A phenylalanine on a loop of bacterial dephospho-CoA kinase offers a binder an aromatic ring to gather around, at a site that also includes hydrophobic helix faces and charged side chains. The binder here is an 86-residue, three-helix miniprotein. Every structure and binding outcome below is computed, not measured.

Target sequence: MKKNHSQPKAKPSPPHSHQSPQIIGLTGSIASGKSTVSQMIRKKDIPVICADLLARKALDPHTEASQKVRALFGKEIILRDGSINRKKLANLVFGNKNNLENLNSIVHPEVLQMIKDKINVLVKEGYRLIILDIPLLFEAKLDKLCDKTVVVYSPHKQIEERLKKRNGYSDQEIQKRIASQMDIEKKKTRADFVIDNSGTLEETRKQVKDLIGLLVARYSRTRRS

Starting binder: DDAGIAFFFSIMMRAAIYILLGPDEDGDDFDDEELEEKTDQILKVFVEIYKKRTDDDDSDEDEDEIYKNLKKQFELHLDEFKEEEE

Co-folded model of the target and the binder:
């Protein structure tokens, strides 16, 4: 089989839905500015899937998981608006191994299906680049699910200043929170790409623009191989 | 595989934290002692699930280490949740 014999198309094609996209993991540390960068990416019309929100949304009213939870634990855990009473669910499942295992077996497949469905819709709409916003990407070894990784970086001193000013944390609380995560300098070394959020918002925005341009160009070369 | 197991626990920990600490229109928050007890119960169940998913034949040898590692991960997810709500 001859390699790389396909000629590039003579002109760019419109978005199409049948190709697998490049999946980019986006992470940072507490107070590094990940949410700011995520918003900048969305403004460039690059889709961002937030895995945390899907775990929360899996138990929204009328989801398949919500219906299974209702069937399993009874209607007394359902509020008048059809949402789940979180306190009653917690009391039923967190002290009962079988109930927690049953809840986990319902929620995990729902979240996986929600991610697959979101990716499928985006592929059909022609997106070739998708961001997964994953907290604790490296700590949980989730970087293996991604083609490339991006860290939103801020130096330790700026992280400390933001935590003190924004949250009023003591120095001891700040050190505990920083120590509970992988060192941001280690994340910077380990990630494929870095967005430096130590400067102005405009400097950060330029880096986001440049990164997206690079990823789009790199995606085109990789897909032709 | 290891990445699939890690993703499973990330999702499960975030769901558990949301159930424990998410906004509640009725205002029935768990106090600190209740939260600590619920967290311990959650982690003990997660140890059992971890052992099943990794096909660990020695159910007792590494339980304390598994618990410690899962607790560390749970606390990291908890800190991220509190940052997002603030």
């Amino acid at each position: 089989m001859k390699k790389n014999h396909s000629q590039p198309k003579a002109k760019p094609s419109p978005p199409h839905s049948h190709q697998s996209p490049q999946i980019i993991g986006l992470t940072g540390s507490i107070a590094s500015g990940k949410s700011t960068v995520s918003q900048m990416i969305r403004k460039k019309d690059i889709p961002v899937i937030c895995a945390d929100l899907l775990a929360r949304k899996a138990l929204d009213p009328h989801t398949e998981a919500s219906q299974k939870v209702r069937a399993l634990f009874g209607k007394e855990i359902i509020l008048r608006d059809g949402s789940i009473n979180r306190k009653k669910l917690a009391n039923l499942v967190f002290g009962n191994k079988n109930n927690l295992e049953n809840l986990n077996s319902i929620v995990h497949p729902e979240v996986l299906q929600m991610i697959k469905d979101k990716i499928n819709v985006l592929v059909k709409e022609g997106y070739r680049l998708i961001i997964l916003d994953i907290p604790l990407l490296f700590e949980a070894k989730l970087d293996k699910l991604c083609d490339k990784t991006v860290v939103v970086y801020s130096p330790h001193k700026q992280i400390e200043e933001r935590l003190k000013k924004r949250n009023g944390y003591s120095d001891q609380e700040i050190q505990k929170r920083i120590a509970s995560q992988m060192d941001i300098e280690k994340k910077k070394t380990r990630a494929d790409f870095v967005i430096d959020n130590s400067g102005t918002l405009e400097e950060t925005r330029k880096q986001v623009k440049d990164l997206i341009g690079l990823l789009v160009a790199r995606y085109s070369r990789t897909r032709r191989s | 595989d290891d990445a699939g197991i890690a993703f499973f626990f990330s999702i499960m920990m975030r769901a558990a934290i949301y159930i424990l600490l998410g906004p509640d229109e009725d205002g029935d928050d768990f106090d600190d002692e209740e939260l600590e007890e619920k967290t311990d119960q959650i982690l003990k169940v997660f140890v059992e699930i971890y052992k099943k998913r990794t096909d660990d034949d020695d159910s007792d040898e590494d339980e304390d280490e598994i618990y410690k590692n899962l607790k560390k991960q749970f606390e990291l997810h908890l800190d991220e949740f509190k940052e997002e709500e603030e």

Each trial alters the baseline, the best design so far, and is compared with it.

## Trial 1: position 80

What does Glu80→Asp do in the binder's third helix?

Prediction: Binding becomes far less likely, by the model. Glu80 lies against target Pro135, whereas the variant cannot be placed reliably. Aspartate keeps the charge but is one carbon shorter, so reach may matter here. Glu80 stays.

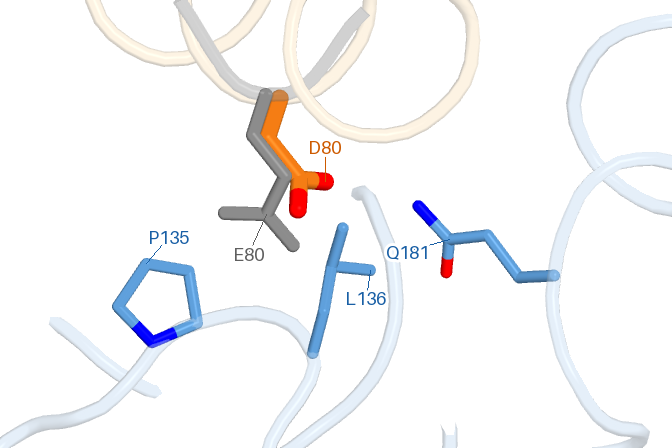
Glu80→Asp laid onto the baseline's pose, with the old side chain gray, the new one orange, and target Pro135, Leu136 and Gln181 blue. These views use one predicted model apiece and draw its polar contacts as dashes; the text follows the consensus of the predictions, so the two can differ.

## Trial 2: position 20

How does Leu20→Tyr fare in the first helix?

Prediction: The model finds this variant far less likely to bind. Leu20 rests on the target's loop phenylalanine, Phe94; with tyrosine, no dependable arrangement emerges. The bulkier, hydroxyl-bearing ring may not fit beside Phe94. The baseline holds.

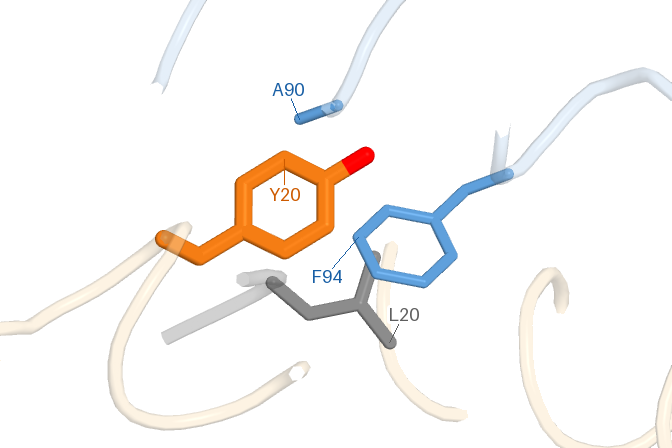
Leu20→Tyr beside target Ala90 and Phe94.

## Trial 3: position 29

What follows from Asp29→Ser, in the loop after the first helix?

Prediction: The design is more likely to bind and becomes the baseline. Either residue only grazes target Lys87, so the benefit may be indirect. Elsewhere, binder Tyr18 gains contact with target Leu59 and binder Asp79 forms a salt bridge with target Arg177, while the loop loses backbone hydrogen bonds to target Arg86.

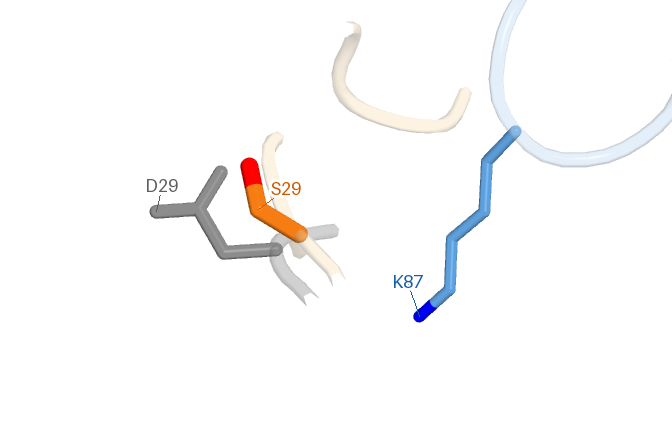
Asp29→Ser near target Lys87.

## Trial 4: position 18

What happens with Tyr18→Glu in the first helix?

Prediction: By the model, binding is less likely. Tyrosine lies against target Arg56, Leu59 and Arg86. Glutamate forms salt bridges with both arginines but gives up packing on Leu59 and Arg86. Those charge pairs may not repay the cost of drawing a carboxylate out of water. Tyr18 stays.

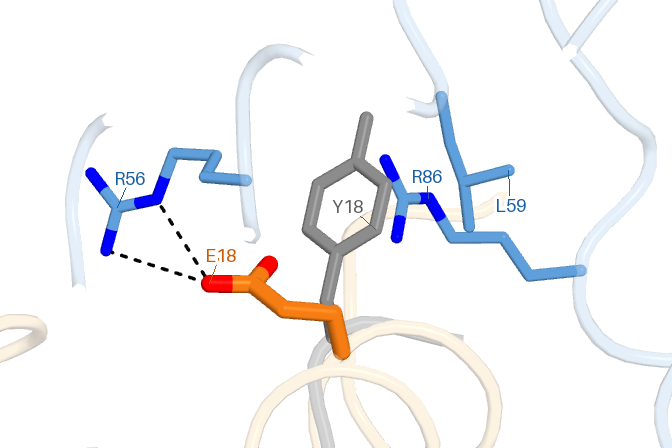
Tyr18→Glu with target Arg56, Leu59 and Arg86.

## Trial 5: positions 8, 14 and 75

How do Phe8→Tyr and Arg14→Asn in the first helix fare with Glu75→Asp in the third?

Prediction: Together they make binding more likely, and all are carried forward. Tyr8 keeps the ring contact with target His108 and adds a hydrogen bond to target Asn104. Asn14 trades arginine's salt bridge with target Asp52 for a hydrogen bond and leaves target Pro135. Position 75 makes no lasting contact either way. The new hydrogen bonds may help, but no replacement is tested alone.

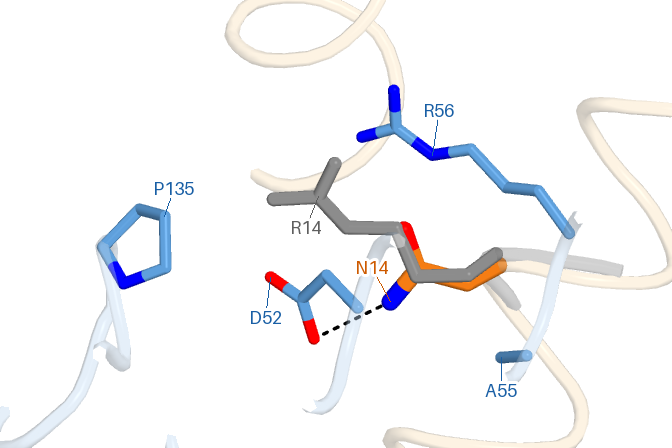
Arg14→Asn with target Asp52, Ala55, Arg56 and Pro135.

## Trial 6: positions 8, 16 and 19

What comes of Tyr8→Leu, Ala16→Val and Ile19→Val, all in the first helix?

Prediction: This variant is far less likely to bind, and the model cannot settle its placement. In the baseline, Tyr8 meets target Asn104 and His108, Ala16 touches target Phe94, and Ile19 nestles among target residues including Leu59 and Leu89. Lost packing at 8 or 19, or crowding at 16, could be responsible. None is kept.

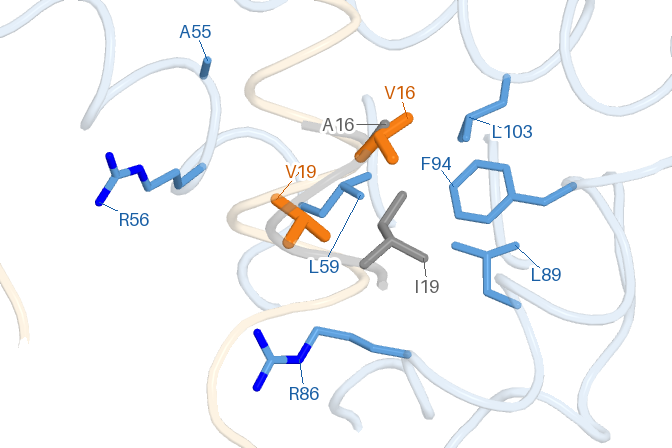
Ile19→Val and Ala16→Val laid onto the baseline's pose, near target Leu59, Leu89 and Phe94.

## Trial 7: position 7

Does Phe7→Leu in the first helix change anything?

Prediction: Binding is about as likely as before. Leucine keeps target Leu112, Leu142 and Leu145 but no longer reaches Ala51 or Ile115. This hydrophobic patch seems to accept a nonpolar side chain without a ring. The baseline retains Phe7.

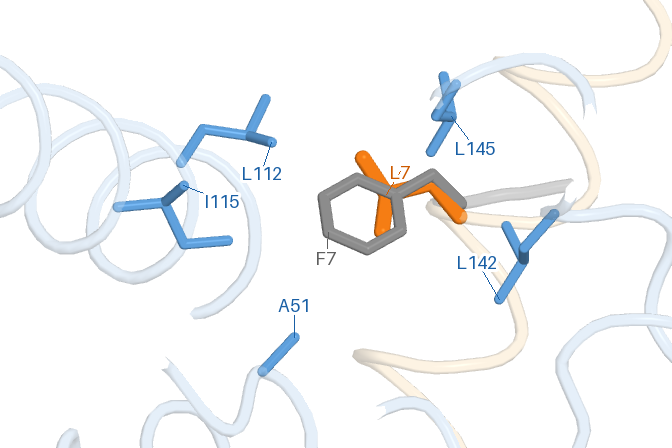
Phe7→Leu among target Ala51, Leu112, Ile115, Leu142 and Leu145.

## Trial 8: position 81

What is the effect of Phe81→Tyr in the third helix?

Prediction: The model makes this design more likely to bind, so it becomes the baseline. Both rings lean on target Arg56, and binder Glu86 gains a hydrogen bond to target Asn167. A hydroxyl may suit these polar surroundings, though the local contacts do not explain the gain.

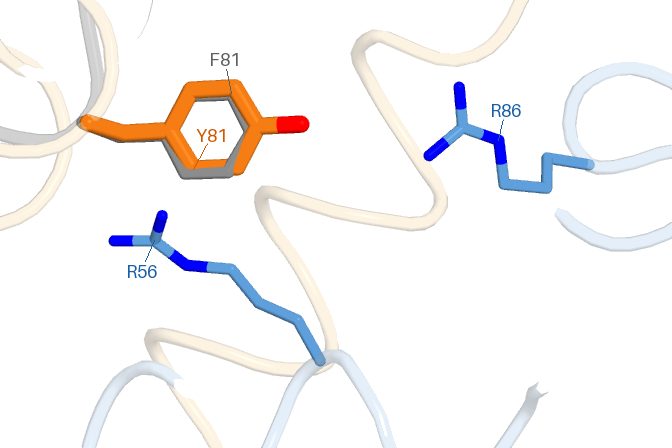
Phe81→Tyr near target Arg56 and Arg86.

## Trial 9: positions 7, 23 and 48

What about Phe7→Lys, with Pro23→Thr in the loop and Glu48→Asp in the second helix?

Prediction: The combination is less likely to bind and is dropped. Lys7 retains only Leu112 of the target's hydrophobic patch, a poor setting for a charge. The shorter Asp48 loses the salt bridge to target Lys97, while position 23 remains peripheral. Either loss could contribute.

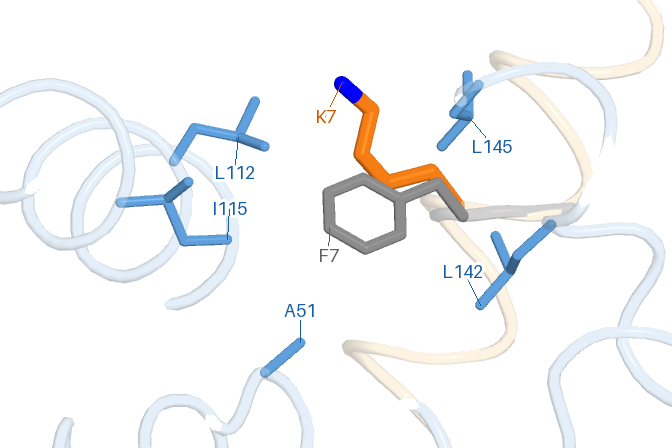
Phe7→Lys with target Leu112, Ile115, Leu142 and Leu145.

## Trial 10: positions 12, 18 and 76

Where do Met12→Gln and Tyr18→Gln in the first helix, plus Leu76→Ile in the third, leave the design?

Prediction: Its likelihood of binding hardly changes. Gln12 hydrogen-bonds to the backbone of target Asn104 but loses Val107 and His108. Gln18 keeps only target Arg56, and Ile76 holds target Leu136 and Gln181 while releasing Glu139 and Ser180. New hydrogen bonds, including binder Ser10 to target Asp52, may offset the lost packing. The baseline stands.

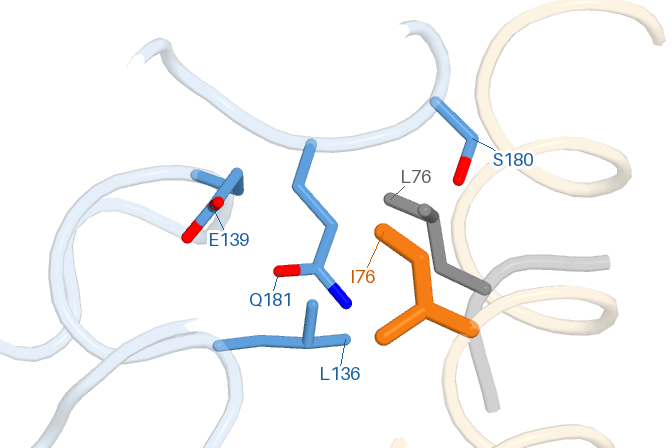
Leu76→Ile with target Leu136, Glu139, Ser180 and Gln181.

## Trial 11: positions 41, 42 and 73

How do Gln41→Glu and Ile42→Phe in the second helix combine with Gln73→Met in the third?

Prediction: Binding is more likely, by the model, and all three enter the baseline. Phe42 keeps target Phe94 and also reaches Leu100. Met73 settles against target Glu139 and Ala140, where glutamine only skimmed the surface. Glu41 loses a hydrogen bond to the backbone of target Gly95. Broader nonpolar packing plausibly accounts for the gain.

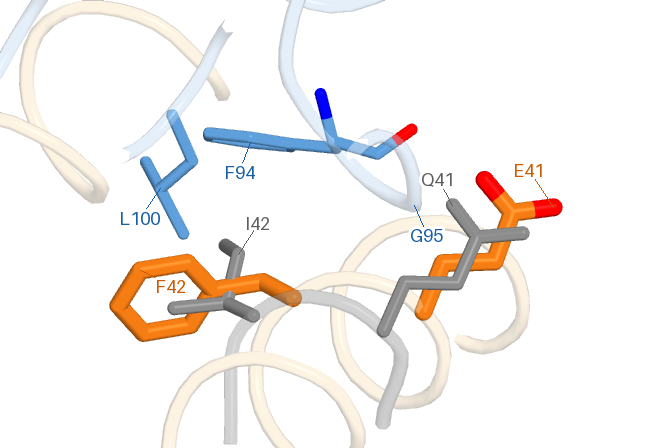
Ile42→Phe and Gln41→Glu beside target Phe94, Gly95 and Leu100.

## Trial 12: positions 3, 77 and 80

What results from Ala3→Gly in the first helix, with His77→Ala and Glu80→Lys in the third?

Prediction: These leave the design less likely to bind. Gly3 loses alanine's packing on target Lys144 and Leu145, and Ala77 falls short of target Leu136. Lys80 still reaches target Pro135, but loses the hydrogen bond to Gln181 and brings positive charge near target Lys34 and Arg56. Repulsion and thinner packing may both count. None is kept.

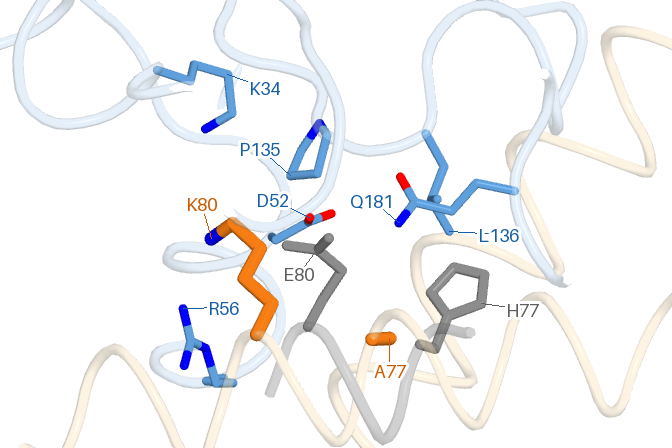
Glu80→Lys and His77→Ala with target Lys34, Arg56, Pro135, Leu136 and Gln181.

## Trial 13: position 38

What does Lys38→His do in the second helix?

Prediction: The modelled likelihood of binding falls. Both side chains hydrogen-bond to target Asn91, and histidine adds contact with target Phe94, so local contacts do not explain the decline. Shifts elsewhere, such as binder Ile19 leaving target Arg86, may matter. Lys38 stays.

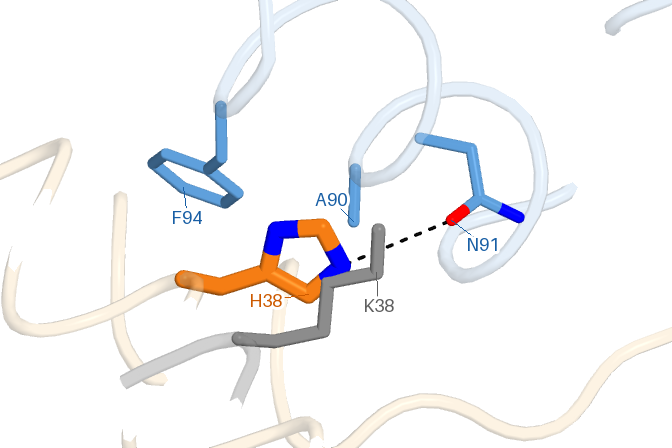
Lys38→His near target Ala90, Asn91 and Phe94.

## Trial 14: position 41

What happens when Glu41→Gln restores the starting residue?

Prediction: The design is about equally likely to bind, and Glu41 remains. Both residues merely brush target Phe94 and Gly95. This suggests that the gain in trial 11 comes from Phe42, Met73 or both.

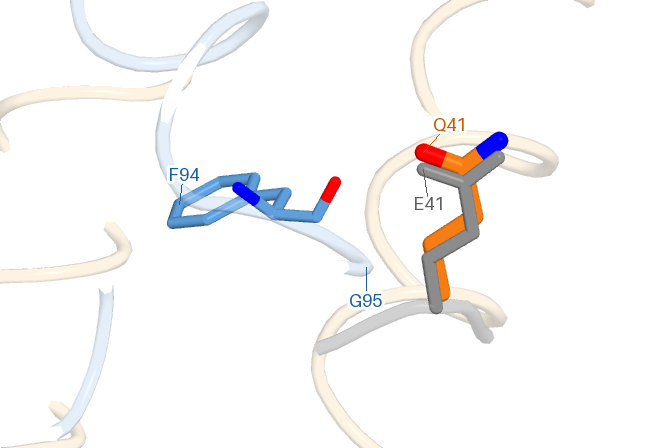
Glu41→Gln beside target Phe94 and Gly95.

## Trial 15: positions 18, 30 and 84

How does Tyr18→Phe fare alongside Phe30→Met in the loop and Glu84→Arg in the third helix?

Prediction: By the model, binding is neither clearly more nor less likely. Phe18 preserves tyrosine's contacts, suggesting that the hydroxyl is dispensable. Met30 keeps target Lys87 but loses Ala90 and Asn91. Glu84 pairs with target Arg56 but sits near like-charged Asp52; Arg84 pairs with target Asp52 and Asp133 but approaches Lys34. These trades may cancel, and the baseline is unchanged.

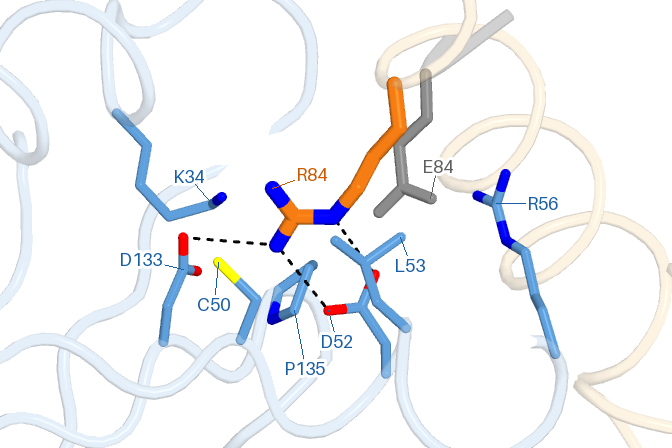
Glu84→Arg with target Lys34, Asp52, Arg56 and Asp133.

## What does this target want from a binder?

The best design comes from trial 11 and is predicted to be far more likely to bind than the start. It carries Phe8→Tyr, Arg14→Asn, Asp29→Ser, Gln41→Glu, Ile42→Phe, Gln73→Met, Glu75→Asp and Phe81→Tyr.

Final binder: DDAGIAFYFSIMMNAAIYILLGPDEDGDSFDDEELEEKTDEFLKVFVEIYKKRTDDDDSDEDEDEIYKNLKKMFDLHLDEYKEEEE

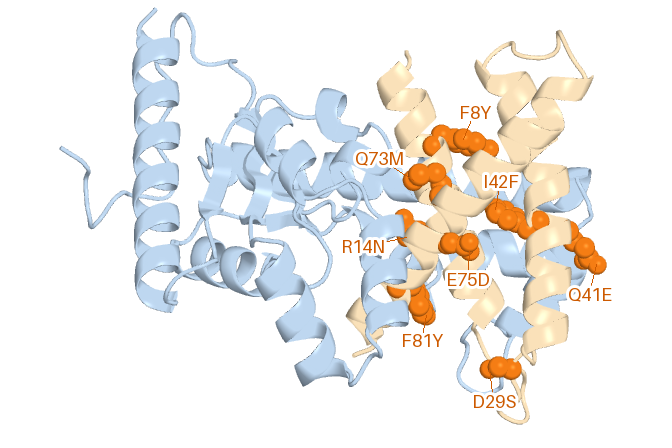
The final complex, with the target pale blue, the binder pale orange and side chains that differ from the start as orange spheres.

The predictions favor a largely hydrophobic interface. Binder Ala16, Leu20 and Phe42 surround target Phe94, with binder Ile19 against target Leu59 and Leu89. Phenylalanine or leucine at 7 suits the patch around target Leu142, while binder Met73, Leu76 and His77 cover the surface around target Leu136 and Glu139.

Where the target turns polar, they favor binder Tyr81 by target Arg56, an uncharged residue at 18, Ser29, Lys38 and the full reach of Glu80. Binder Tyr8 and Asn14, facing target Asn104 and Asp52, are supported only as part of a group.

They disfavor tyrosine at 20, aspartate at 80, glutamate at 18 and histidine at 38. Combined replacements also caution, less directly, against lysine at 7 or 80 and against disturbing positions 8, 16 and 19 together. An added salt bridge or contact does not by itself make predicted binding more likely.